A cysteine, lying where two of the binder's helices met the target, was the most distinctive residue of this site. The target was a metalloregulator of the ArsR/SmtB family of transcription factors, from Eubacteriales, and its partner was a 66-residue minibinder. Every structure and binding outcome here was computed, not measured.

The target sequence: MDPIEEKLEKRAELLKALANPVRLRILRELCVNKTNVTALCTKLQIPQPTISHHLLILKNAGIVNGERCGAQITYHVDCEKLKPFIKQLIED

The starting binder: MSEKEFKIVQFSIITILVETVGKKISAKKARRRIKRLISKVKDPKARKELEEFANELLEAVEKAQQ

Backbone model:
Amino acid sequence: MDPIEEKLEKRAELLKALANPVRLRILRELCVNKTNVTALCTKLQIPQPTISHHLLILKNAGIVNGERCGAQITYHVDCEKLKPFIKQLIED
Amino acid sequence: MSEKEFKIVQFSIITILVETVGKKISAKKARRRIKRLISKVKDPKARKELEEFANELLEAVEKAQQ
Repeated sequence: MDPIEEKLEKRAELLKALANPVRLRILRELCVNKTNVTALCTKLQIPQPTISHHLLILKNAGIVNGERCGAQITYHVDCEKLKPFIKQLIED
Repeated sequence: MSEKEFKIVQFSIITILVETVGKKISAKKARRRIKRLISKVKDPKARKELEEFANELLEAVEKAQQ
């Protein structure tokens, strides 16, 4: 695969991951509180399959990680950790 | 200012920057909106921290849009 094409695909994937209203709502909640999928579904009033789909997109883009906490996986995003992703979109 | 309130403002700054990268607003407009957002924060320490959080990215965006 062409290295330039690979970089463009990674940038497009990152931009796509961040440029979605539902995913921005999810990220906002994860920046404020450590939470799990069930709590996100309740708070945002969005079905679990939809929340899980968006979390997978964010995880594949490297923006969020799940941590096993007992029987559940919890998510949290530090807004300071979002800065590198924004810089990546800005800079070549 | 509570930790929750601080994080909400941080995320608002991130959202404005995403819109700037997606060229829905100009870098000049982004700086003005972020400055206004931060000016509403009454805690001087929190205001300084939010300015530092935003400044690196604002400078990068402004340079990229020259």

That cysteine was the target's Cys79, met by Gln10 and Phe11 from the binder's first helix and by Phe53 from its third. The target also offered hydrophobic side chains, among them Leu24, Leu27, Val32, Leu82, Ile86 and Ile90, alongside the charged Arg28, Glu80, Lys83 and Lys87. Each mutant carried one swap in the binder and was compared with the template, meaning the best design up to that point.

When it came to I8L, in the first helix, predicted binding to the target got better. The binder's Ile8 had only grazed the target's Arg28 and Val32, whereas Leu8 settled against both. Leucine branches one carbon farther from the backbone than isoleucine, which probably put its bulk within reach of the valine and the arginine's hydrocarbon stem. This mutant became the template.

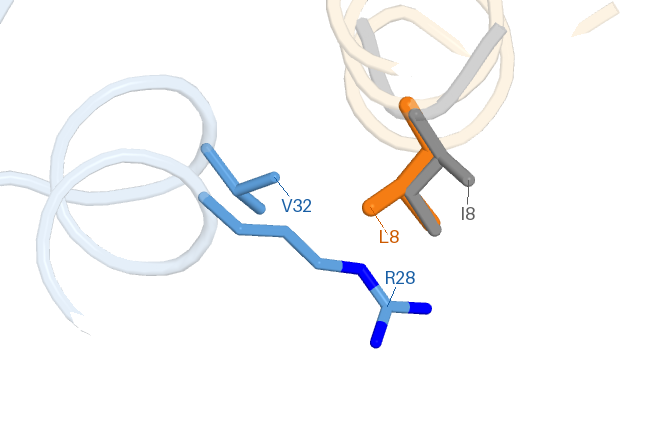
The I8L swap, with the old side chain in gray, the new one in orange, and the target's Arg28 and Val32 in blue. Throughout, dashed lines are the polar contacts of just the one model drawn; the description keeps to bonds found in a majority of the models.

When I14Q was introduced, the modelled complex was far weaker, and the swap was dropped. In the binder's first helix, Ile14 had rested on the target's Leu82 and Ile86. The mutant could not be placed reliably, but a likely cost was burying a polar amide against side chains that offered it no hydrogen bonds.

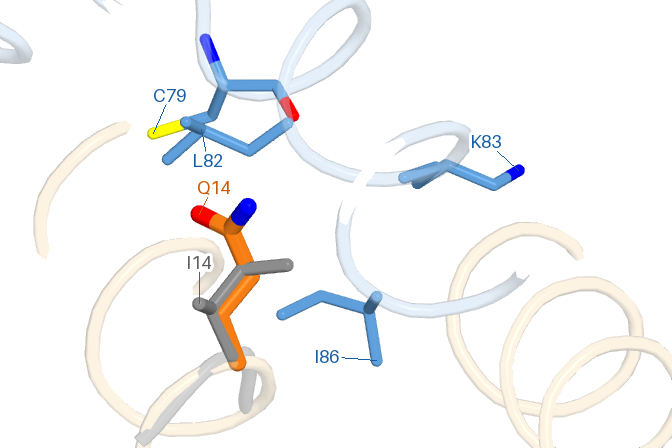
I14Q laid onto the template's pose, near the target's Cys79, Leu82, Lys83 and Ile86.

Set against the template, F11Y ranked far worse in the prediction. The binder's Phe11 had filled a pocket formed by the target's Leu24, Leu27, Arg28, Cys31, Cys79 and Leu82, and no dependable arrangement emerged with tyrosine. The only addition was a hydroxyl, so the largely nonpolar pocket seemed to lack either room or a partner for it.

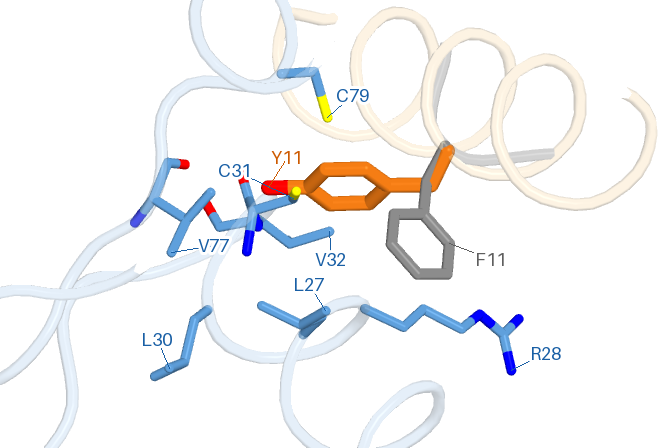
F11Y overlaid on the template's pose, with target residues including Leu27, Arg28, Cys31 and Cys79.

Under F11D, the predicted interface became far weaker, and the binder's position was left uncertain. Aspartate removed the ring that had lain among the target's leucines and put a short, charged group in its place. Lost packing and the cost of stripping water from a carboxylate probably both counted against it.

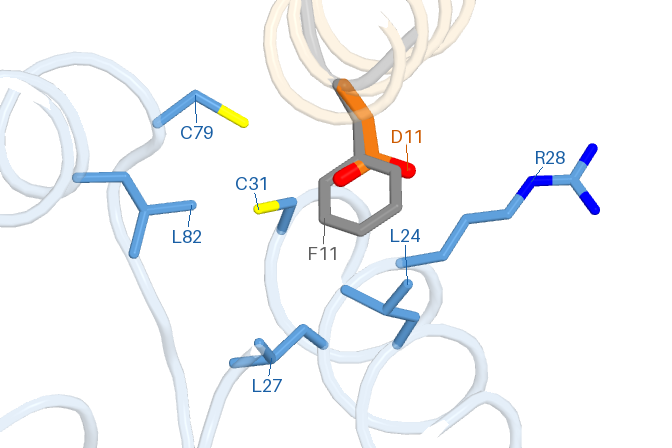
F11D on the template's pose, among the target's Leu24, Leu27, Arg28, Cys31, Cys79 and Leu82.

Once F11W was made, the computed interaction was severely undermined, with no trustworthy model of the complex. Tryptophan kept an aromatic surface, but its double ring may have been too large for the pocket. Aromatic character alone was evidently not enough, and the template retained Phe11.

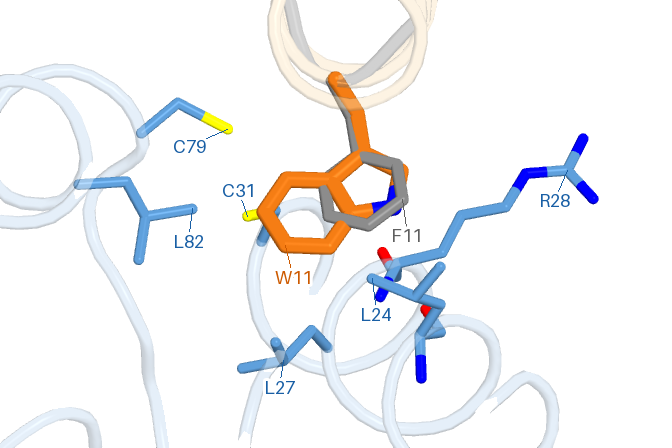
F11W superimposed on the template's pose, with target residues including Leu24, Leu27, Cys31 and Leu82.

The F53W swap, in the third helix, compromised predicted affinity and was not kept. Like Phe53, the binder's Trp53 lay against the target's Cys79, Glu80 and Lys83, with a backbone hydrogen bond to Lys83. It added a hydrogen bond to Glu80, but the binder's Phe11 lost touch with Cys79. The larger ring may have disturbed neighbouring packing by more than the new bond repaid.

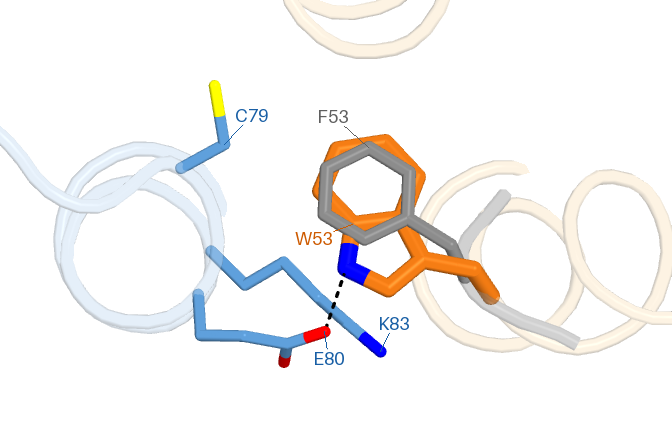
F53W beside the target's Cys79, Glu80 and Lys83.

As for Q10H, predicted binding got much worse. The binder's Gln10 had leaned on the target's Cys79, and the histidine mutant found no convincing placement. A rigid ring might have fitted poorly where a flexible chain had lain, though the original contact hardly explained so large a loss.

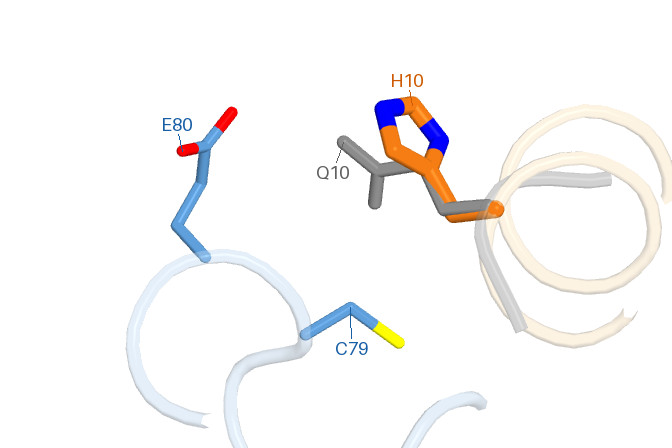
Q10H laid onto the template's pose, next to the target's Cys79 and Glu80.

When L57Q was introduced into the third helix, the complex was predicted to be far weaker. The binder's Leu57 had nestled against the target's Lys83, Ile86 and Lys87, while the mutant's contacts could not be established. Lysine is hydrocarbon for most of its length, so this patch was probably greasier than its charges suggested, and a poor home for an amide.

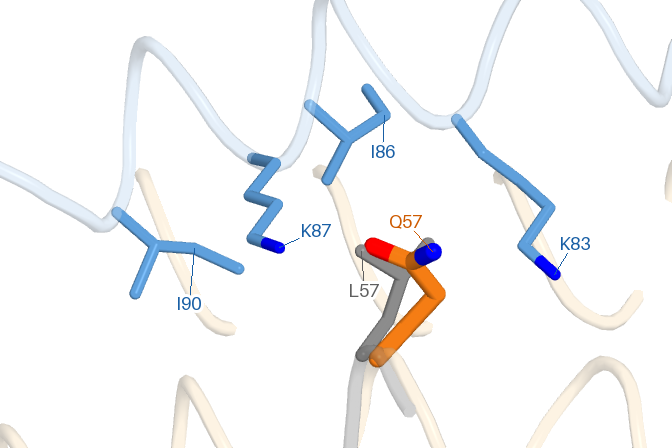
L57Q on the template's pose, with the target's Lys83, Ile86, Lys87 and Ile90.

Compared with the template, F53I was computed to bind far worse. The binder's Phe53 had spread across the target's Cys79, Glu80 and Lys83, and isoleucine gave no reliable complex. A shorter, branched side chain presumably could not cover the same surface. Taken with the tryptophan mutant, this pointed to a preference for a flat ring of moderate size.

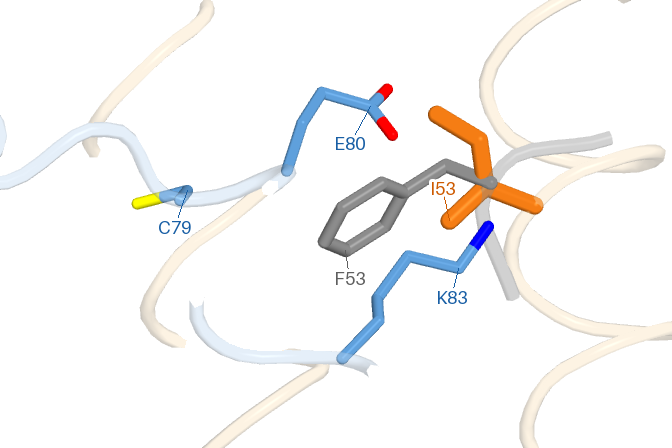
F53I overlaid on the template's pose, by the target's Cys79, Glu80 and Lys83.

Under E56R, the modelled interface became much weaker. From the third helix, the binder's Glu56 had formed salt bridges with the target's Lys83 and Lys87. The mutant's arrangement was unresolved, but reversing the charge most likely turned attraction into repulsion. The template still carried I8L alone.

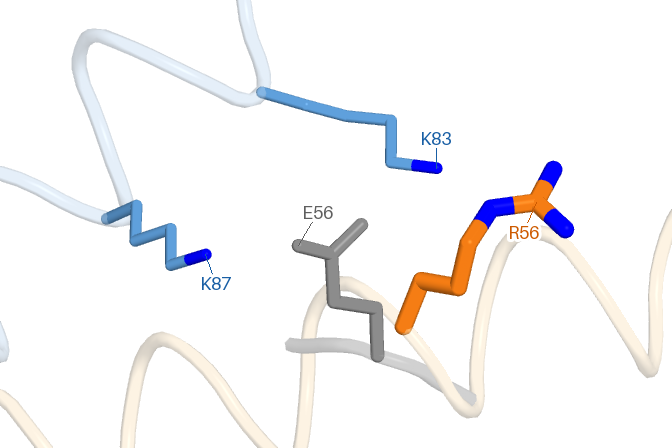
E56R on the template's pose, with the target's Lys83 and Lys87.

Once G22A was made, the predicted interaction was greatly strengthened. Gly22, in the binder's first helix, had made no lasting contact with the target. Ala22 merely brushed the target's Leu15, while the binder's Val18 gained a contact with the target's Ala19, in a loop. Such light contacts seemed too little for the gain, and alanine may also have steadied the helix, as it often does in place of glycine. The swap joined I8L in the template.

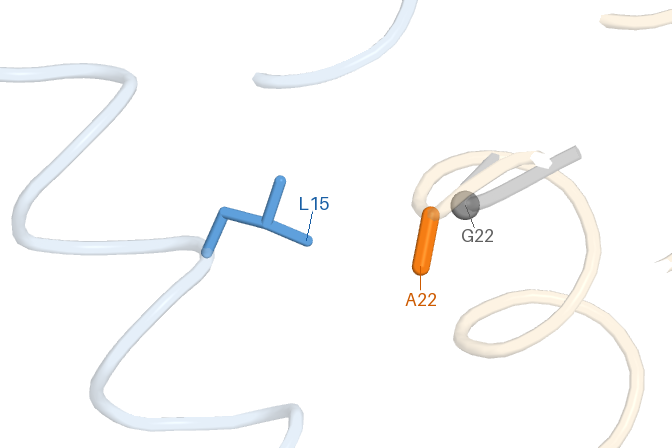
G22A beside the target's Leu15.

The L8F swap sharply reduced predicted affinity. The binder's Leu8 had engaged the target's Arg28 and Val32, but Phe8 held only Arg28, and the contact between the binder's Val18 and the target's Ala19 disappeared. The bulkier ring may have nudged the first helix out of place, with effects several turns away.

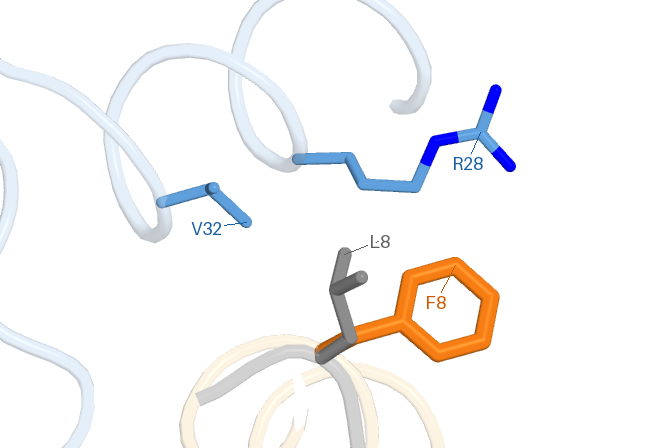
L8F with the target's Arg28 and Val32.

When it came to V61H, in the third helix, computed binding got far worse. His61 met the target's Ile90, as Val61 had. The binder's Gln10 gained a hydrogen bond to the target's Glu80, and its Ile14 and Leu17 reached the target's Cys79 and Ile90, respectively. However, the binder's Val21 and Ala60 came off Ile90, and its Phe53 lost the backbone hydrogen bond to the target's Lys83. This mixed exchange gave no clear explanation, although a polar ring was plausibly a poor partner for isoleucine.

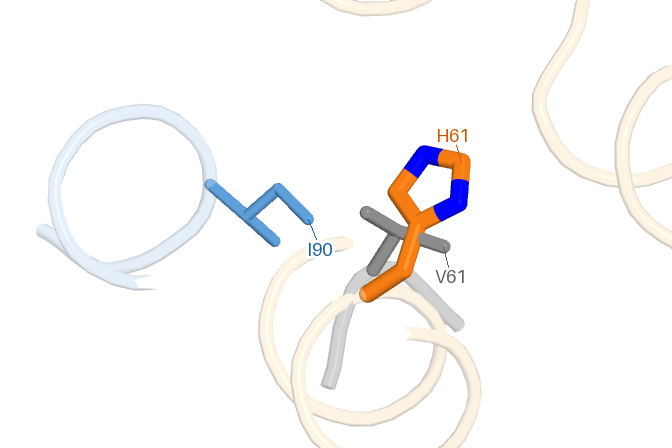
V61H next to the target's Ile90.

When L8I was introduced, restoring the starting residue, the modelled complex was weaker. The binder's Ile8 only skimmed the target's Val32, where leucine had sat against both Val32 and Arg28. The preference for leucine therefore held with Ala22 present, and Leu8 stayed.

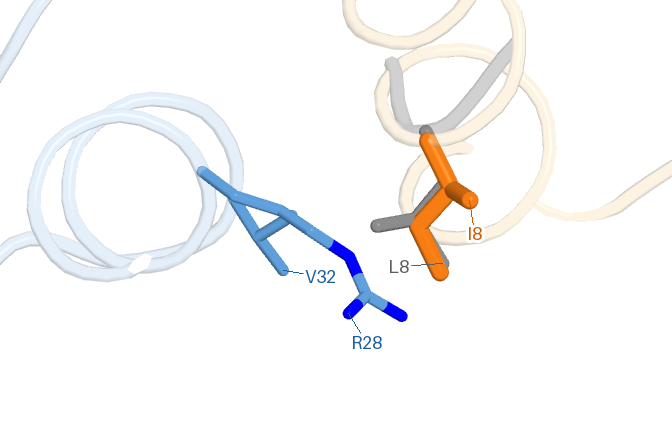
L8I alongside the target's Arg28 and Val32.

Relative to the template, V61L was predicted to bind better. Leu61 kept valine's contact with the target's Ile90, and the surrounding packing shifted. The binder's Ala64 gained a hold on Ile90 as its Ala60 and Val21 lost theirs, and Val21 picked up the target's Leu15. The backbone hydrogen bond from the binder's Phe53 to the target's Lys83 was also lost. The same losses had accompanied histidine, so the difference probably lay in leucine's nonpolar reach and the packing it allowed. V61L was carried forward with I8L and G22A.

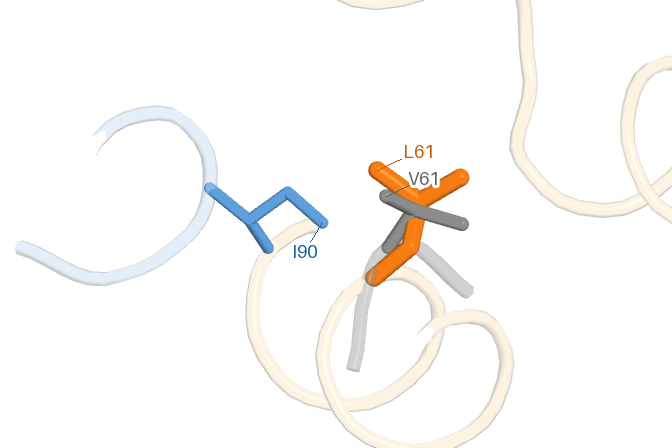
V61L beside the target's Ile90.

Under A60M, the predicted interface became neither appreciably stronger nor weaker, and the template was unchanged. In the binder's third helix, Ala60 had lightly touched the target's Ile90 and Glu91. Met60 lay along the target's Lys87 instead, while the binder's Leu57 lost contact with the target's Lys83. The gain and the loss may simply have cancelled.

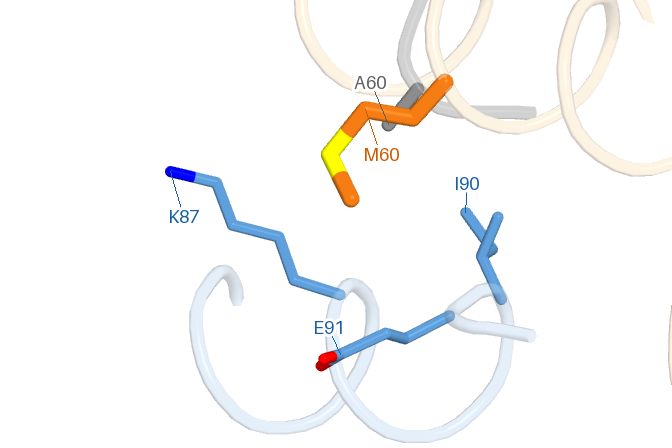
A60M with the target's Lys87, Ile90 and Glu91.

Once F11Y was made in this later template, the computed interaction was again badly undermined. The packing of the binder's Phe11 in the pocket around the target's Leu27 and Cys31 gave way to a complex that could not be modelled with confidence. Improvements elsewhere had apparently done little to make the hydroxyl tolerable.

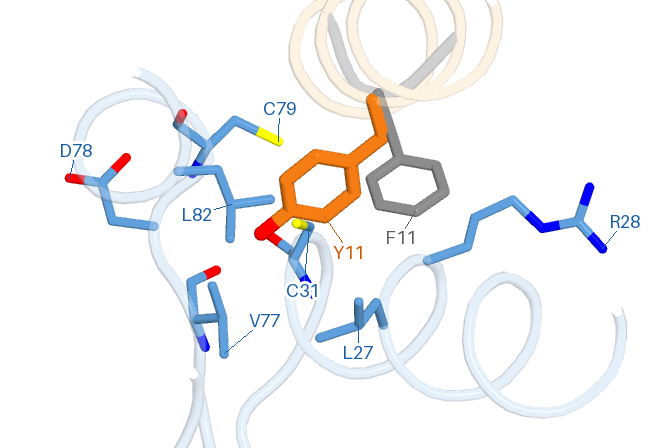
F11Y laid onto the template's pose, with target residues including Leu27, Cys31, Val77, Cys79 and Leu82.

The Q10I swap heavily compromised predicted affinity, leaving no credible placement to compare with that of the binder's Gln10 on the target's Cys79. A hydrophobic replacement thus fared as poorly as histidine. Glutamine's slim, flexible chain or its amide may have mattered, but the contacts did not settle the question.

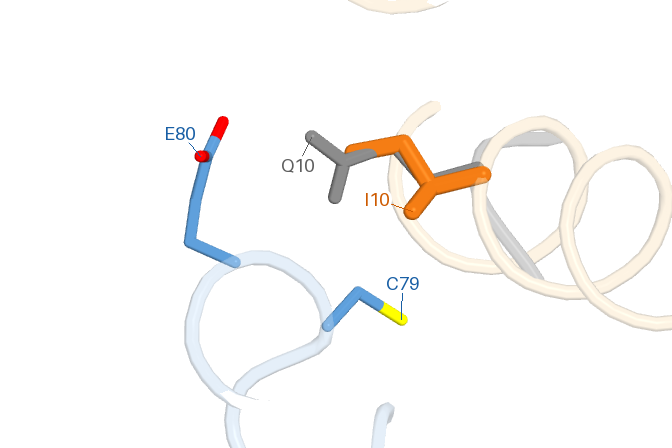
Q10I overlaid on the template's pose, near the target's Cys79 and Glu80.

With L8A, predicted binding got far worse, and the binder had no well-defined position. Alanine was presumably too short to reach the target's Arg28 and Val32 as Leu8 had. Since smaller, larger and differently branched side chains all trailed leucine, this position appeared to select for shape as well as hydrophobicity.

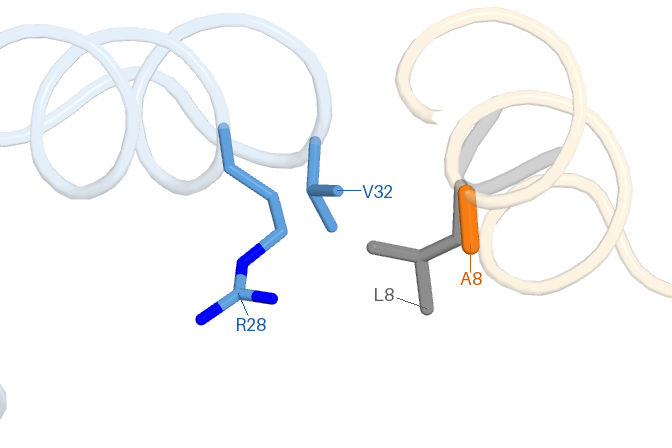
L8A on the template's pose, with the target's Arg28 and Val32.

The best design overall combined I8L, G22A and V61L. It was predicted to bind far better than the starting binder, and its interface was modelled with confidence.

Its sequence: MSEKEFKLVQFSIITILVETVAKKISAKKARRRIKRLISKVKDPKARKELEEFANELLEALEKAQQ

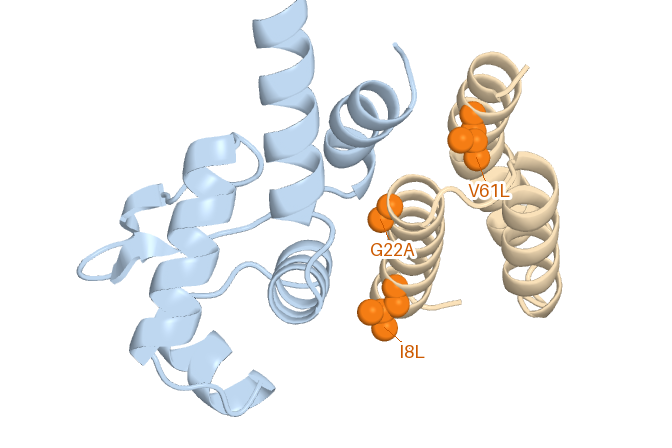
The whole final complex, with the target in pale blue, the binder in pale orange, and the side chains from I8L, G22A and V61L as orange spheres.

The predictions favored a binder that laid closely fitted hydrophobic side chains along two helices. On the first, they called for Phe11 in the target's leucine- and cysteine-lined pocket, Leu8 against the target's Arg28 and Val32, and Ile14 on its Leu82 and Ile86. They also preferred glutamine at binder position 10, beside the target's Cys79, and alanine over glycine at position 22. On the third helix, they favored Phe53 across the target's Cys79, Glu80 and Lys83, Leu57 against its Ile86 and lysine stems, an acidic Glu56 facing its Lys83 and Lys87, and Leu61 on its Ile90. Binder position 60 accepted either alanine or methionine.

The same predictions argued against polar side chains at binder positions 11, 14, 57 and 61, a positive charge at 56, and histidine or isoleucine at 10. They also disfavored oversized rings at 8, 11 and 53, and shorter-reaching side chains at 8 and 53.